Designing a minibinder against SirA

The target is SirA, the sporulation inhibitor of replication protein from Priestia.

Target sequence: MRTYELYSIKEPFWTHYGARPEMIAGLLKEYKHKEHVYYKEIEKQVRYITNLVPVLEVREYLRDGFAGLPRFRVFMRGSLLVCQQNGSEAALCMNDHLMILHANGPYKIEHLVLKLLATYDSRYFITNSENGHYNWLKSPVEDQRKFG

Starting binder sequence: SEEAALLAQFDSTAELMKEQYGDDFVDSALKDGDDEIIIIDDDDDDAFYDFLGDFANEDGSFFFRPYNGTSFFGRNSPFFPPFLQ

Structure prediction before any mutation:
């Protein structure tokens, strides 16, 4: 089972920390520890740098994207979506603060969901909740190919 | 049936997420939502892989960066606006 957390980052911080995503990853790692002595300050920082998730618009966008794909099974209730194809499983749960993506089996369904989300909003930041691995869902900086 | 299996997966997923992120998170996501099921039997795997492209590799390693825990936010680089402008 893989679990990912996604936040929409406000444009000034997306631009400012684009080349230093580890700063955002570190903040979000500390945010997971509600027992942290500075948790209230950490929470203020997270809330300040993140956008509200437009849950109904995201749900509609994903529904339309899924309807265009072959061999796909989706059940949706509100803002919880469960997807299935050939042993690959993914589920997305959203509120106005963050999105949680569960995945099991082959990677292709979760990558499909992530590609749809990246197409919808280029400023999502994703972390793997188990190991803290992270990235921008779509890089805000120029392609890595140019530093040759 | 596939519909019954998908609904069972939905229910078990909702309970797992409640354990991980709390009842309020999941209950707010489930509130007043329409139930909708989409089942597509079209057997066009090429279209599926064409859409996915090179967005991510099968192993996921291309997509994610390892977190080593050396950068600690909150001491020297706060995100609050006065420090970023």
């Amino acid at each position: 089972m893989r679990t990912y957390e996604l936040y929409s980052i406000k444009e000034p911080f997306w631009t400012h920390y684009g080349a230093r995503p580890e700063m955002i990853a570190g903040l979000l790692k500390e945010y997971k520890h509600k027992e942290h002595v500075y948790y209230k300050e950490i929470e203020k920082q997270v809330r300040y740098i993140t956008n509200l998730v437009p849950v109904l618009e995201v749900r509609e966008y994903l529904r339309d994207g899924f309807a265009g794909l072959p061999r796909f099974r989706v059940f949706m209730r509100g803002s919880l979506l469960v997807c299935q194809q050939n042993g690959s499983e993914a589920a997305l749960c959203m509120n106005d603060h963050l999105m949680i993506l569960h995945a099991n089996g082959p990677y292709k369904i979760e990558h499909l969901v992530l590609k749809l989300l990246a197409t919808y909003d280029s400023r999502y930041f994703i972390t793997n909740s188990e190991n803290g691995h992270y990235n921008w869902l779509k890089s805000p900086v120029e392609d890595q190919r140019k530093f040759g | 049936s596939e519909e019954a299996a998908l609904l069972a997966q939905f229910d078990s997923t909702a309970e797992l997420m409640k354990e991980q992120y709390g009842d309020d998170f999941v209950d707010s996501a489930l509130k007043d939502g329409d139930d909708e099921i989409i089942i597509i039997d079209d057997d066009d795997d090429d279209a599926f892989y064409d859409f996915l492209g090179d967005f991510a590799n099968e192993d996921g390693s291309f997509f994610f960066r390892p977190y080593n825990g050396t950068s600690f936010f909150g001491r020297n680089s706060p995100f609050f606006p006065p420090f970023l402008q």

Nothing here comes from a binding measurement; every structure and outcome is a prediction.

The binder's Tyr21 touches target Thr3 and Ile100 and hydrogen-bonds to Glu5, while its Phe48 rests on target Pro70, Lys108 and Leu112. What verdict would you give Tyr21His/Phe48Leu? Favourable: predicted binding goes up, and this design becomes the parent sequence. His21 keeps target Ile100 and hydrogen-bonds to His102, and Leu48 keeps target Pro70 and Leu112. Smaller side chains may fit more comfortably, though neither change can take the credit alone.

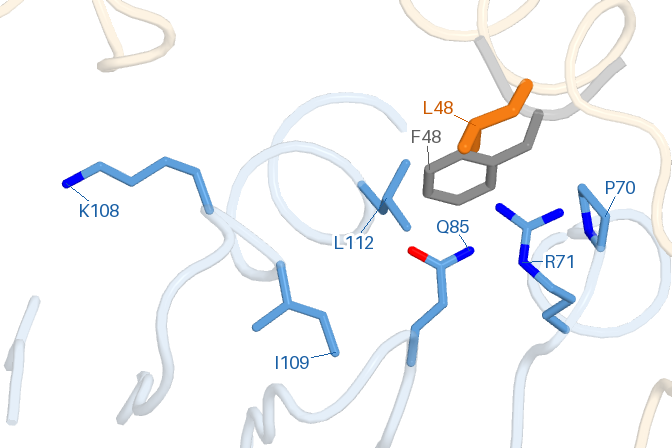
Phe48Leu near target Pro70, Lys108 and Leu112, with the old side chain gray, the new one orange and the target's residues blue. Here and below, any dashes link polar atoms that lie close in one sampled model; some don't hold up in repeat predictions, and the text doesn't count them.

In the binder's strand, Ile39 touches target Arg73, and Ile40 touches target Ala67 and Phe72. With Ile39Val/Ile40Val, does the binder become less sticky? No, it is predicted to be about equally sticky, and the parent sequence stays. Val39 keeps its contact, while Val40 meets target Ala67, Leu69 and Pro70. The backbone hydrogen bonds survive, probably because valine, like isoleucine, suits a strand.

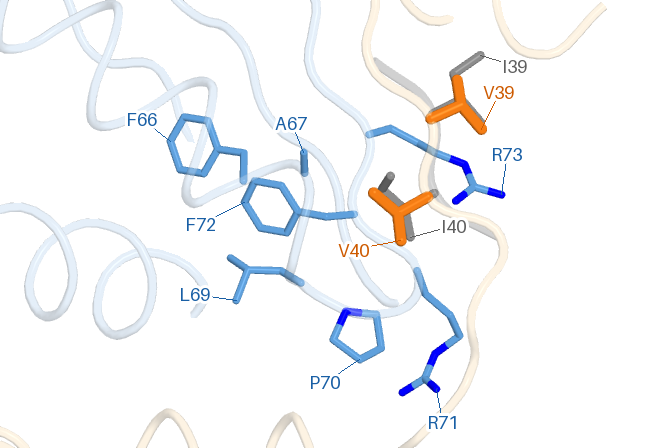
Ile39Val/Ile40Val beside target Ala67, Leu69, Pro70, Phe72 and Arg73.

The binder's Glu2 forms a salt bridge with target Arg73, as does its Glu36 with target Arg59 and Arg63. What happens if we go with Glu2Arg/Glu36Tyr? Predicted binding gets weaker, and we discard the pair. Arg2 brings a like charge near target Arg73, while Tyr36 keeps the backbone pairing but loses the salt bridges. These arginines seem to prefer acidic partners.

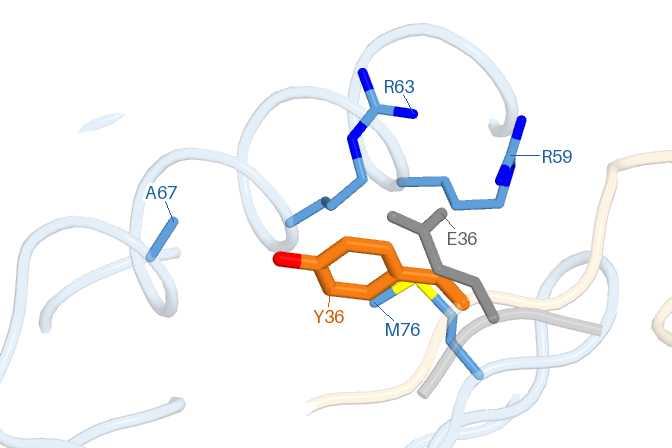
Glu36Tyr with target Arg59, Arg63 and Met76.

Next to Glu36 and its salt bridges, the binder's Asp35 touches target Phe75 and pairs with Arg77. Does Asp35Asn/Glu36Asn cost us anything? Yes, a great deal of predicted binding, so neither is kept. Asn35 only grazes the target, and Asn36 touches target Phe75 while retaining its backbone bond to Met76. Removing both negative charges from this arginine-rich patch is the likely cause.

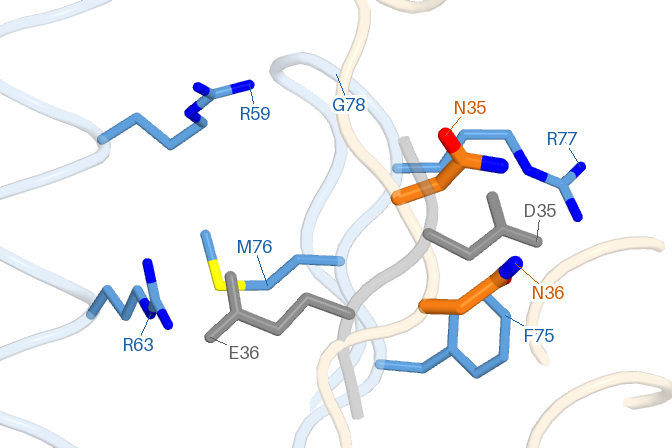
Asp35Asn/Glu36Asn among target Arg59, Arg63, Phe75 and Arg77.

Ala29, in the binder's second helix, sits against target Ser79 and shares a backbone hydrogen bond with it. Leu52, in the third, touches target His111 and Leu112. How would you judge Ala29Glu/Leu52Tyr? Very unfavourable: predicted binding falls sharply, and the design is dropped. No reliable bound arrangement emerges, so crowding by either larger side chain is only a guess.

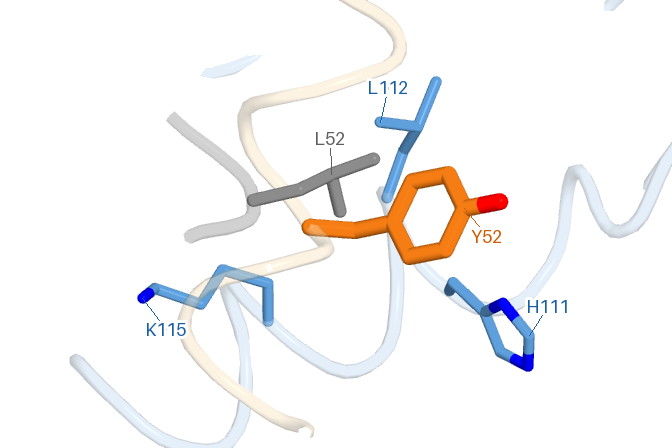
Leu52Tyr laid onto the parent's pose, near target His111, Leu112 and Lys115.

Ala29Ile/Asp43Asn alters that same alanine, along with a loop aspartate that forms a salt bridge with target Arg71. Does the binder lose stickiness? Yes, it is predicted to be far less sticky, and the parent sequence stands. Ile29 keeps the backbone bond and reaches target Cys93, while Asn43 touches target Arg71 without the salt bridge. Both designs that enlarge Ala29 fare badly, suggesting limited room, although each carries another change.

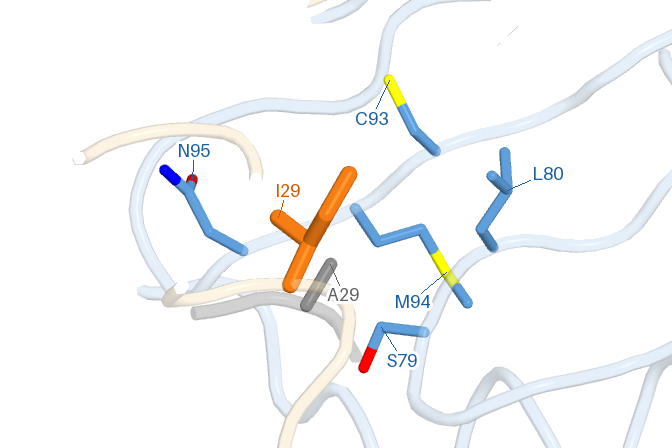
Ala29Ile beside target Ser79, Leu80 and Cys93.

Recall that the binder's Glu2 pairs with target Arg73; its Ile37, in the strand, lies on target Phe75. What does Glu2Ala/Ile37Met do to binding? Nothing really: the prediction is roughly unchanged, and neither is adopted. Ala2 still touches the arginine and Met37 the ring. That salt bridge may be dispensable, and methionine seems an adequate hydrophobic substitute.

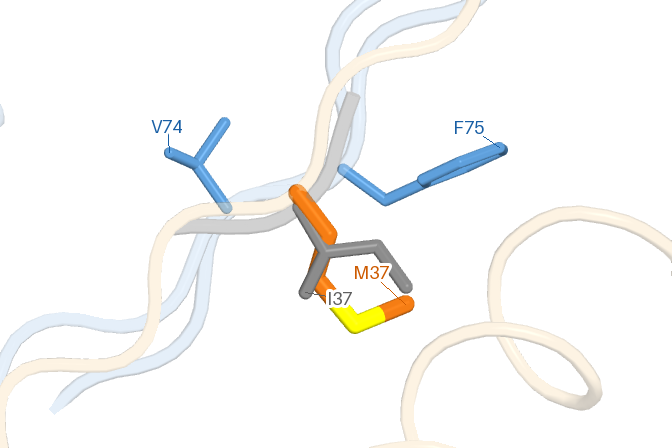
Ile37Met with target Val74 and Phe75.

In the binder's long tail, Phe73 touches target Ile42, while Phe79 touches target Met23, Ile24 and Leu27 and bonds through its backbone to Gln45. Is there a price for Phe73Ala/Phe79Leu? No, predicted binding holds, though the parent sequence stays. Ala73 has no lasting contact, and Leu79 touches only target Gln45. These two rings apparently contribute little.

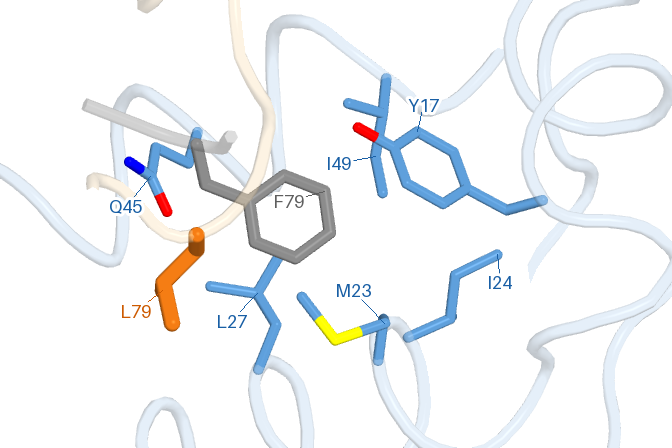
Phe79Leu near target Met23, Ile24, Leu27 and Gln45.

Phe10, in the binder's first helix, nestles among target Phe75, Arg77, Leu80 and Val82, and Phe79 has the tail contacts just described. What is your verdict on Phe10Ala/Phe79Tyr? Unfavourable: computed binding goes down, and both are set aside. Ala10 reaches only target Phe75, and Tyr79 finds no stable partner. Since position 79 tolerates leucine, the lost packing at position 10 is the likelier cause.

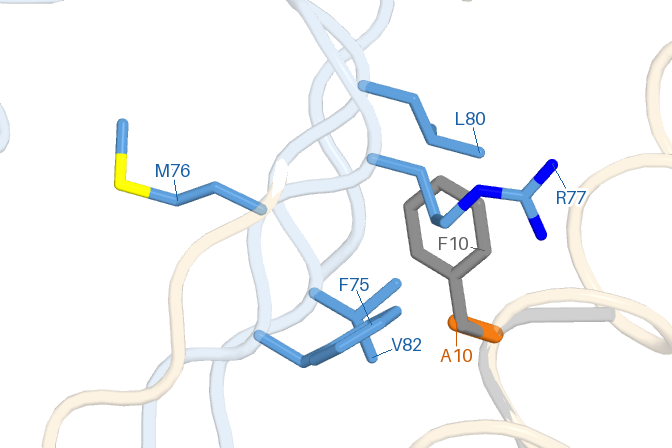
Phe10Ala among target Phe75, Arg77, Leu80 and Val82.

Val26, in the binder's second helix, just brushes target Cys93, while Phe79 faces the hydrophobic patch around target Ile24. Is the binder less sticky with Val26Glu/Phe79Arg? Yes, much less by prediction, so we keep neither. The complex is too uncertain to read contacts from. Charges at these hydrophobic positions might disturb either the interface or the binder's own fold.

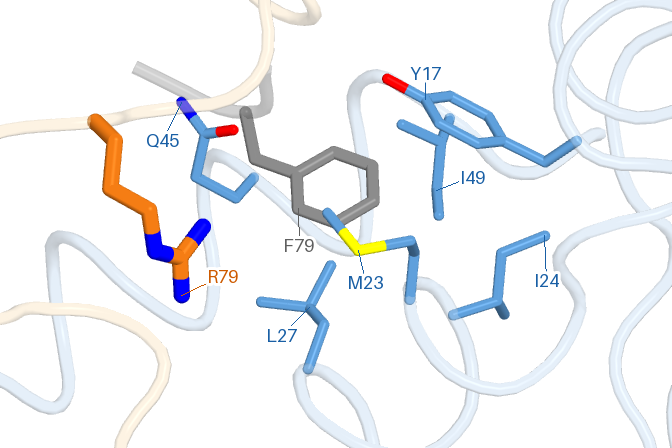
Phe79Arg laid onto the parent's pose, near target Met23, Ile24 and Leu27.

The binder's Phe25, in the second helix, lies on target Cys93, Asn95, Leu98 and Ile100. Its Tyr67, in the tail, lies on target Ala25, Gly26, Lys29 and Tyr134. What happens with Phe25Tyr/Tyr67Ala? Predicted binding hardly moves, and the parent sequence remains. Tyr25 keeps its packing and adds hydrogen bonds to the target backbone, while Ala67 touches only target Gly132. A gain may offset a loss, or neither may matter much.

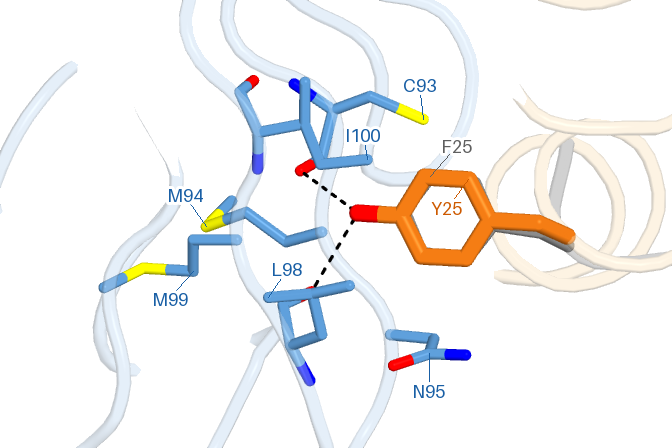
Phe25Tyr beside target Cys93, Asn95, Leu98 and Ile100.

The binder's Ile40 rests against target Ala67 and Phe72, and its loop residue Ser61 skims target His111. Does Ile40Val/Ser61Pro cost us binding? No, it gains predicted binding and becomes the new parent sequence. Val40 again meets target Ala67, Leu69 and Pro70, and Pro61 settles on target Tyr107. Proline may help by adding contact and stiffening the loop, since Ile40Val is neutral alongside Ile39Val, but neither change is tested alone.

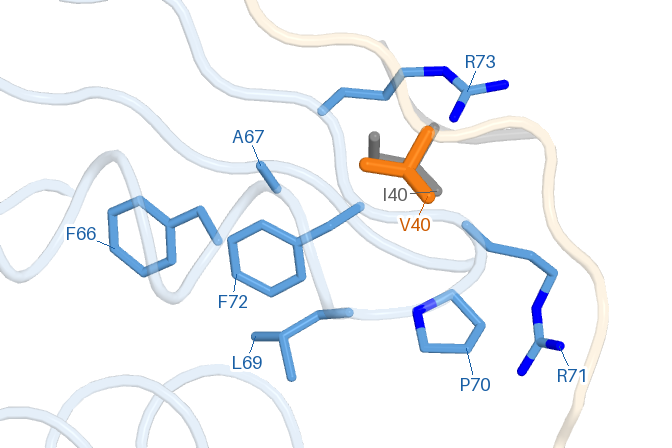
Ile40Val with target Ala67, Leu69, Pro70 and Phe72.

The binder's Glu2 still pairs with target Arg73, and its loop residue Ala56 touches target His111. Does Glu2Ala/Ala56Leu make it less sticky? Yes, it is predicted to, and the pair is dropped. Ala2 scarcely reaches the arginine, while Leu56 stays on the histidine and neighbouring Phe55 loses target Leu137. Given the earlier neutral design containing Glu2Ala, leucine's bulk is the stronger suspect.

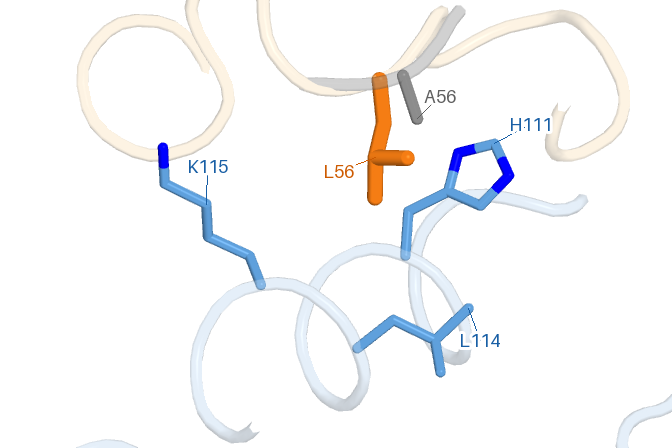
Ala56Leu near target His111, Leu114 and Lys115.

Ser28, in the binder's second helix, lightly touches target Asn95, and Phe79 now rests only on target Gln45. What follows from Ser28Glu/Phe79Tyr? Very little: computed binding is about the same, and neither is carried forward. Neither new side chain holds a steady contact, so both positions look peripheral. This adds to the suspicion of Phe10Ala earlier, although the parent sequence differs.

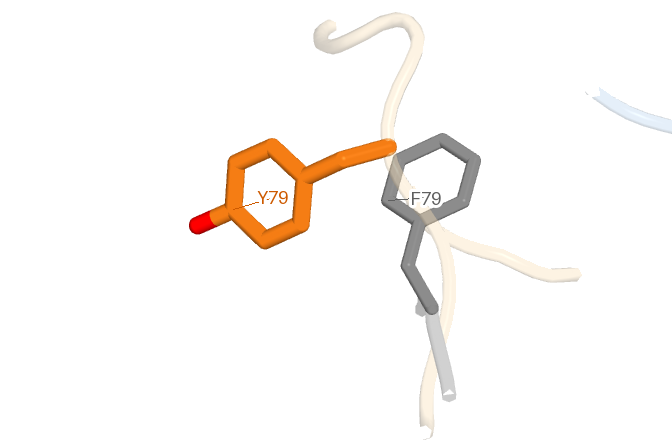
Phe79Tyr, with the old binder laid onto the new pose and no target residue close enough to draw.

In the binder's tail, Glu58 forms a salt bridge with target Lys108, while Arg65 touches target Pro21 and pairs backbones with Tyr134. Do we give up anything with Glu58Pro/Arg65Gln? No, modelled binding holds, and the parent sequence is retained. Pro58 pairs backbones with target Lys108, and Gln65 keeps its backbone pairing and adds a hydrogen bond to target Tyr134. These bonds may compensate for the lost contacts.

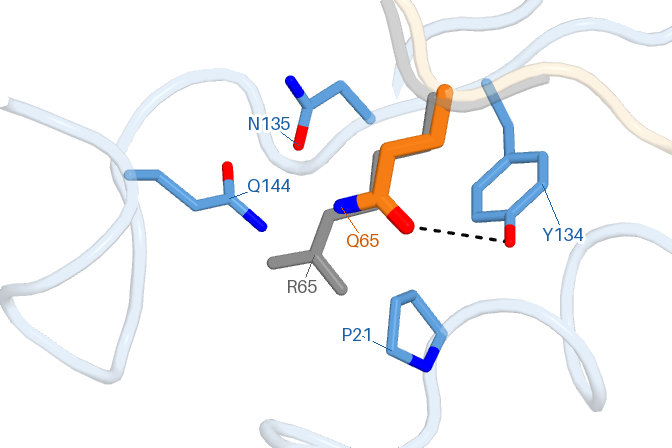
Arg65Gln beside target Pro21, Tyr134 and Asn135.

Phe51, in the binder's third helix, lies among target Leu69, Leu112, Lys115 and Leu116, and Phe62, in the tail, touches target His111, Leu114 and Leu137. How would you rate Phe51His/Phe62Met? Unfavourable: predicted binding goes down, and neither is kept. His51 only grazes target Lys115, while Met62 meets target Tyr4, Leu114 and Ile126. Polar histidine probably suits the leucine patch poorly, though methionine may share the blame.

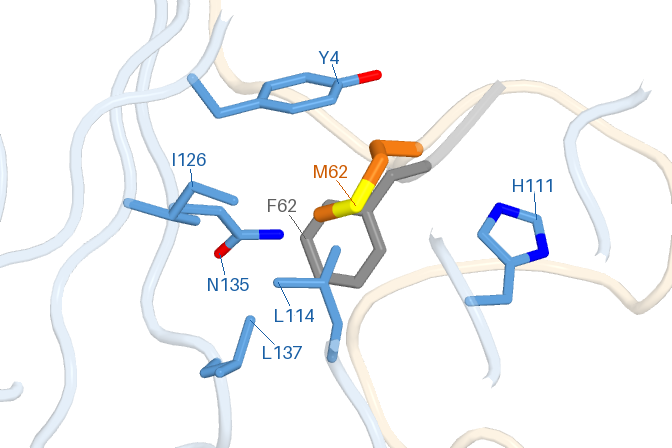
Phe62Met among target Tyr4, His111, Leu114, Ile126 and Leu137.

The best design overall carries Tyr21His/Ile40Val/Phe48Leu/Ser61Pro. It is predicted to bind better than the start, with a confidently modelled interface.

Final binder sequence: SEEAALLAQFDSTAELMKEQHGDDFVDSALKDGDDEIIIVDDDDDDALYDFLGDFANEDGPFFFRPYNGTSFFGRNSPFFPPFLQ

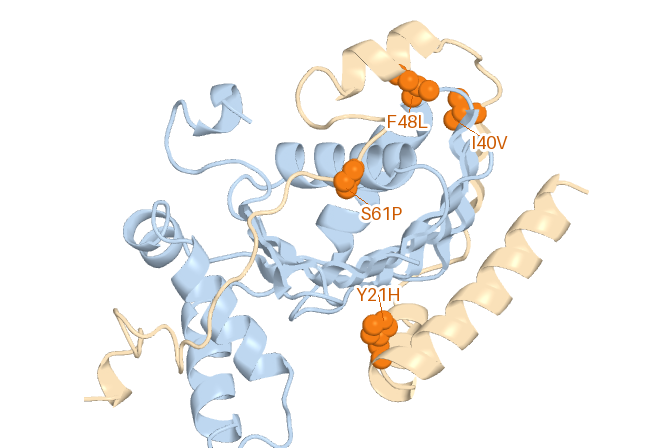
The whole final complex, with the target pale blue, the binder pale orange and the side chains of Tyr21His/Ile40Val/Phe48Leu/Ser61Pro as orange spheres.

What, then, does SirA want from a binder? Because the changes come in pairs, the lesson at any one position is an inference. The predictions favour a binder strand, residues 36 to 40, that pairs backbones with the target from Arg71 to Met76. They favour acids at binder positions 35 and 36, and perhaps 43, facing the target's arginines. They also favour large hydrophobic side chains at two sites: binder Phe10 against target Phe75, Leu80 and Val82, and binder Phe51 against target Leu69, Leu112 and Leu116.

Elsewhere on the binder, the predictions prefer histidine at 21 together with leucine at 48, and valine at 40 together with proline at 61. Tail positions 73 and 79 can do without their rings. The changes to avoid, on this computed evidence, are neutralising the acids at 35 and 36, shrinking Phe10, making Phe51 polar, enlarging Ala29 or Ala56, and placing charges at 26 and 79 together.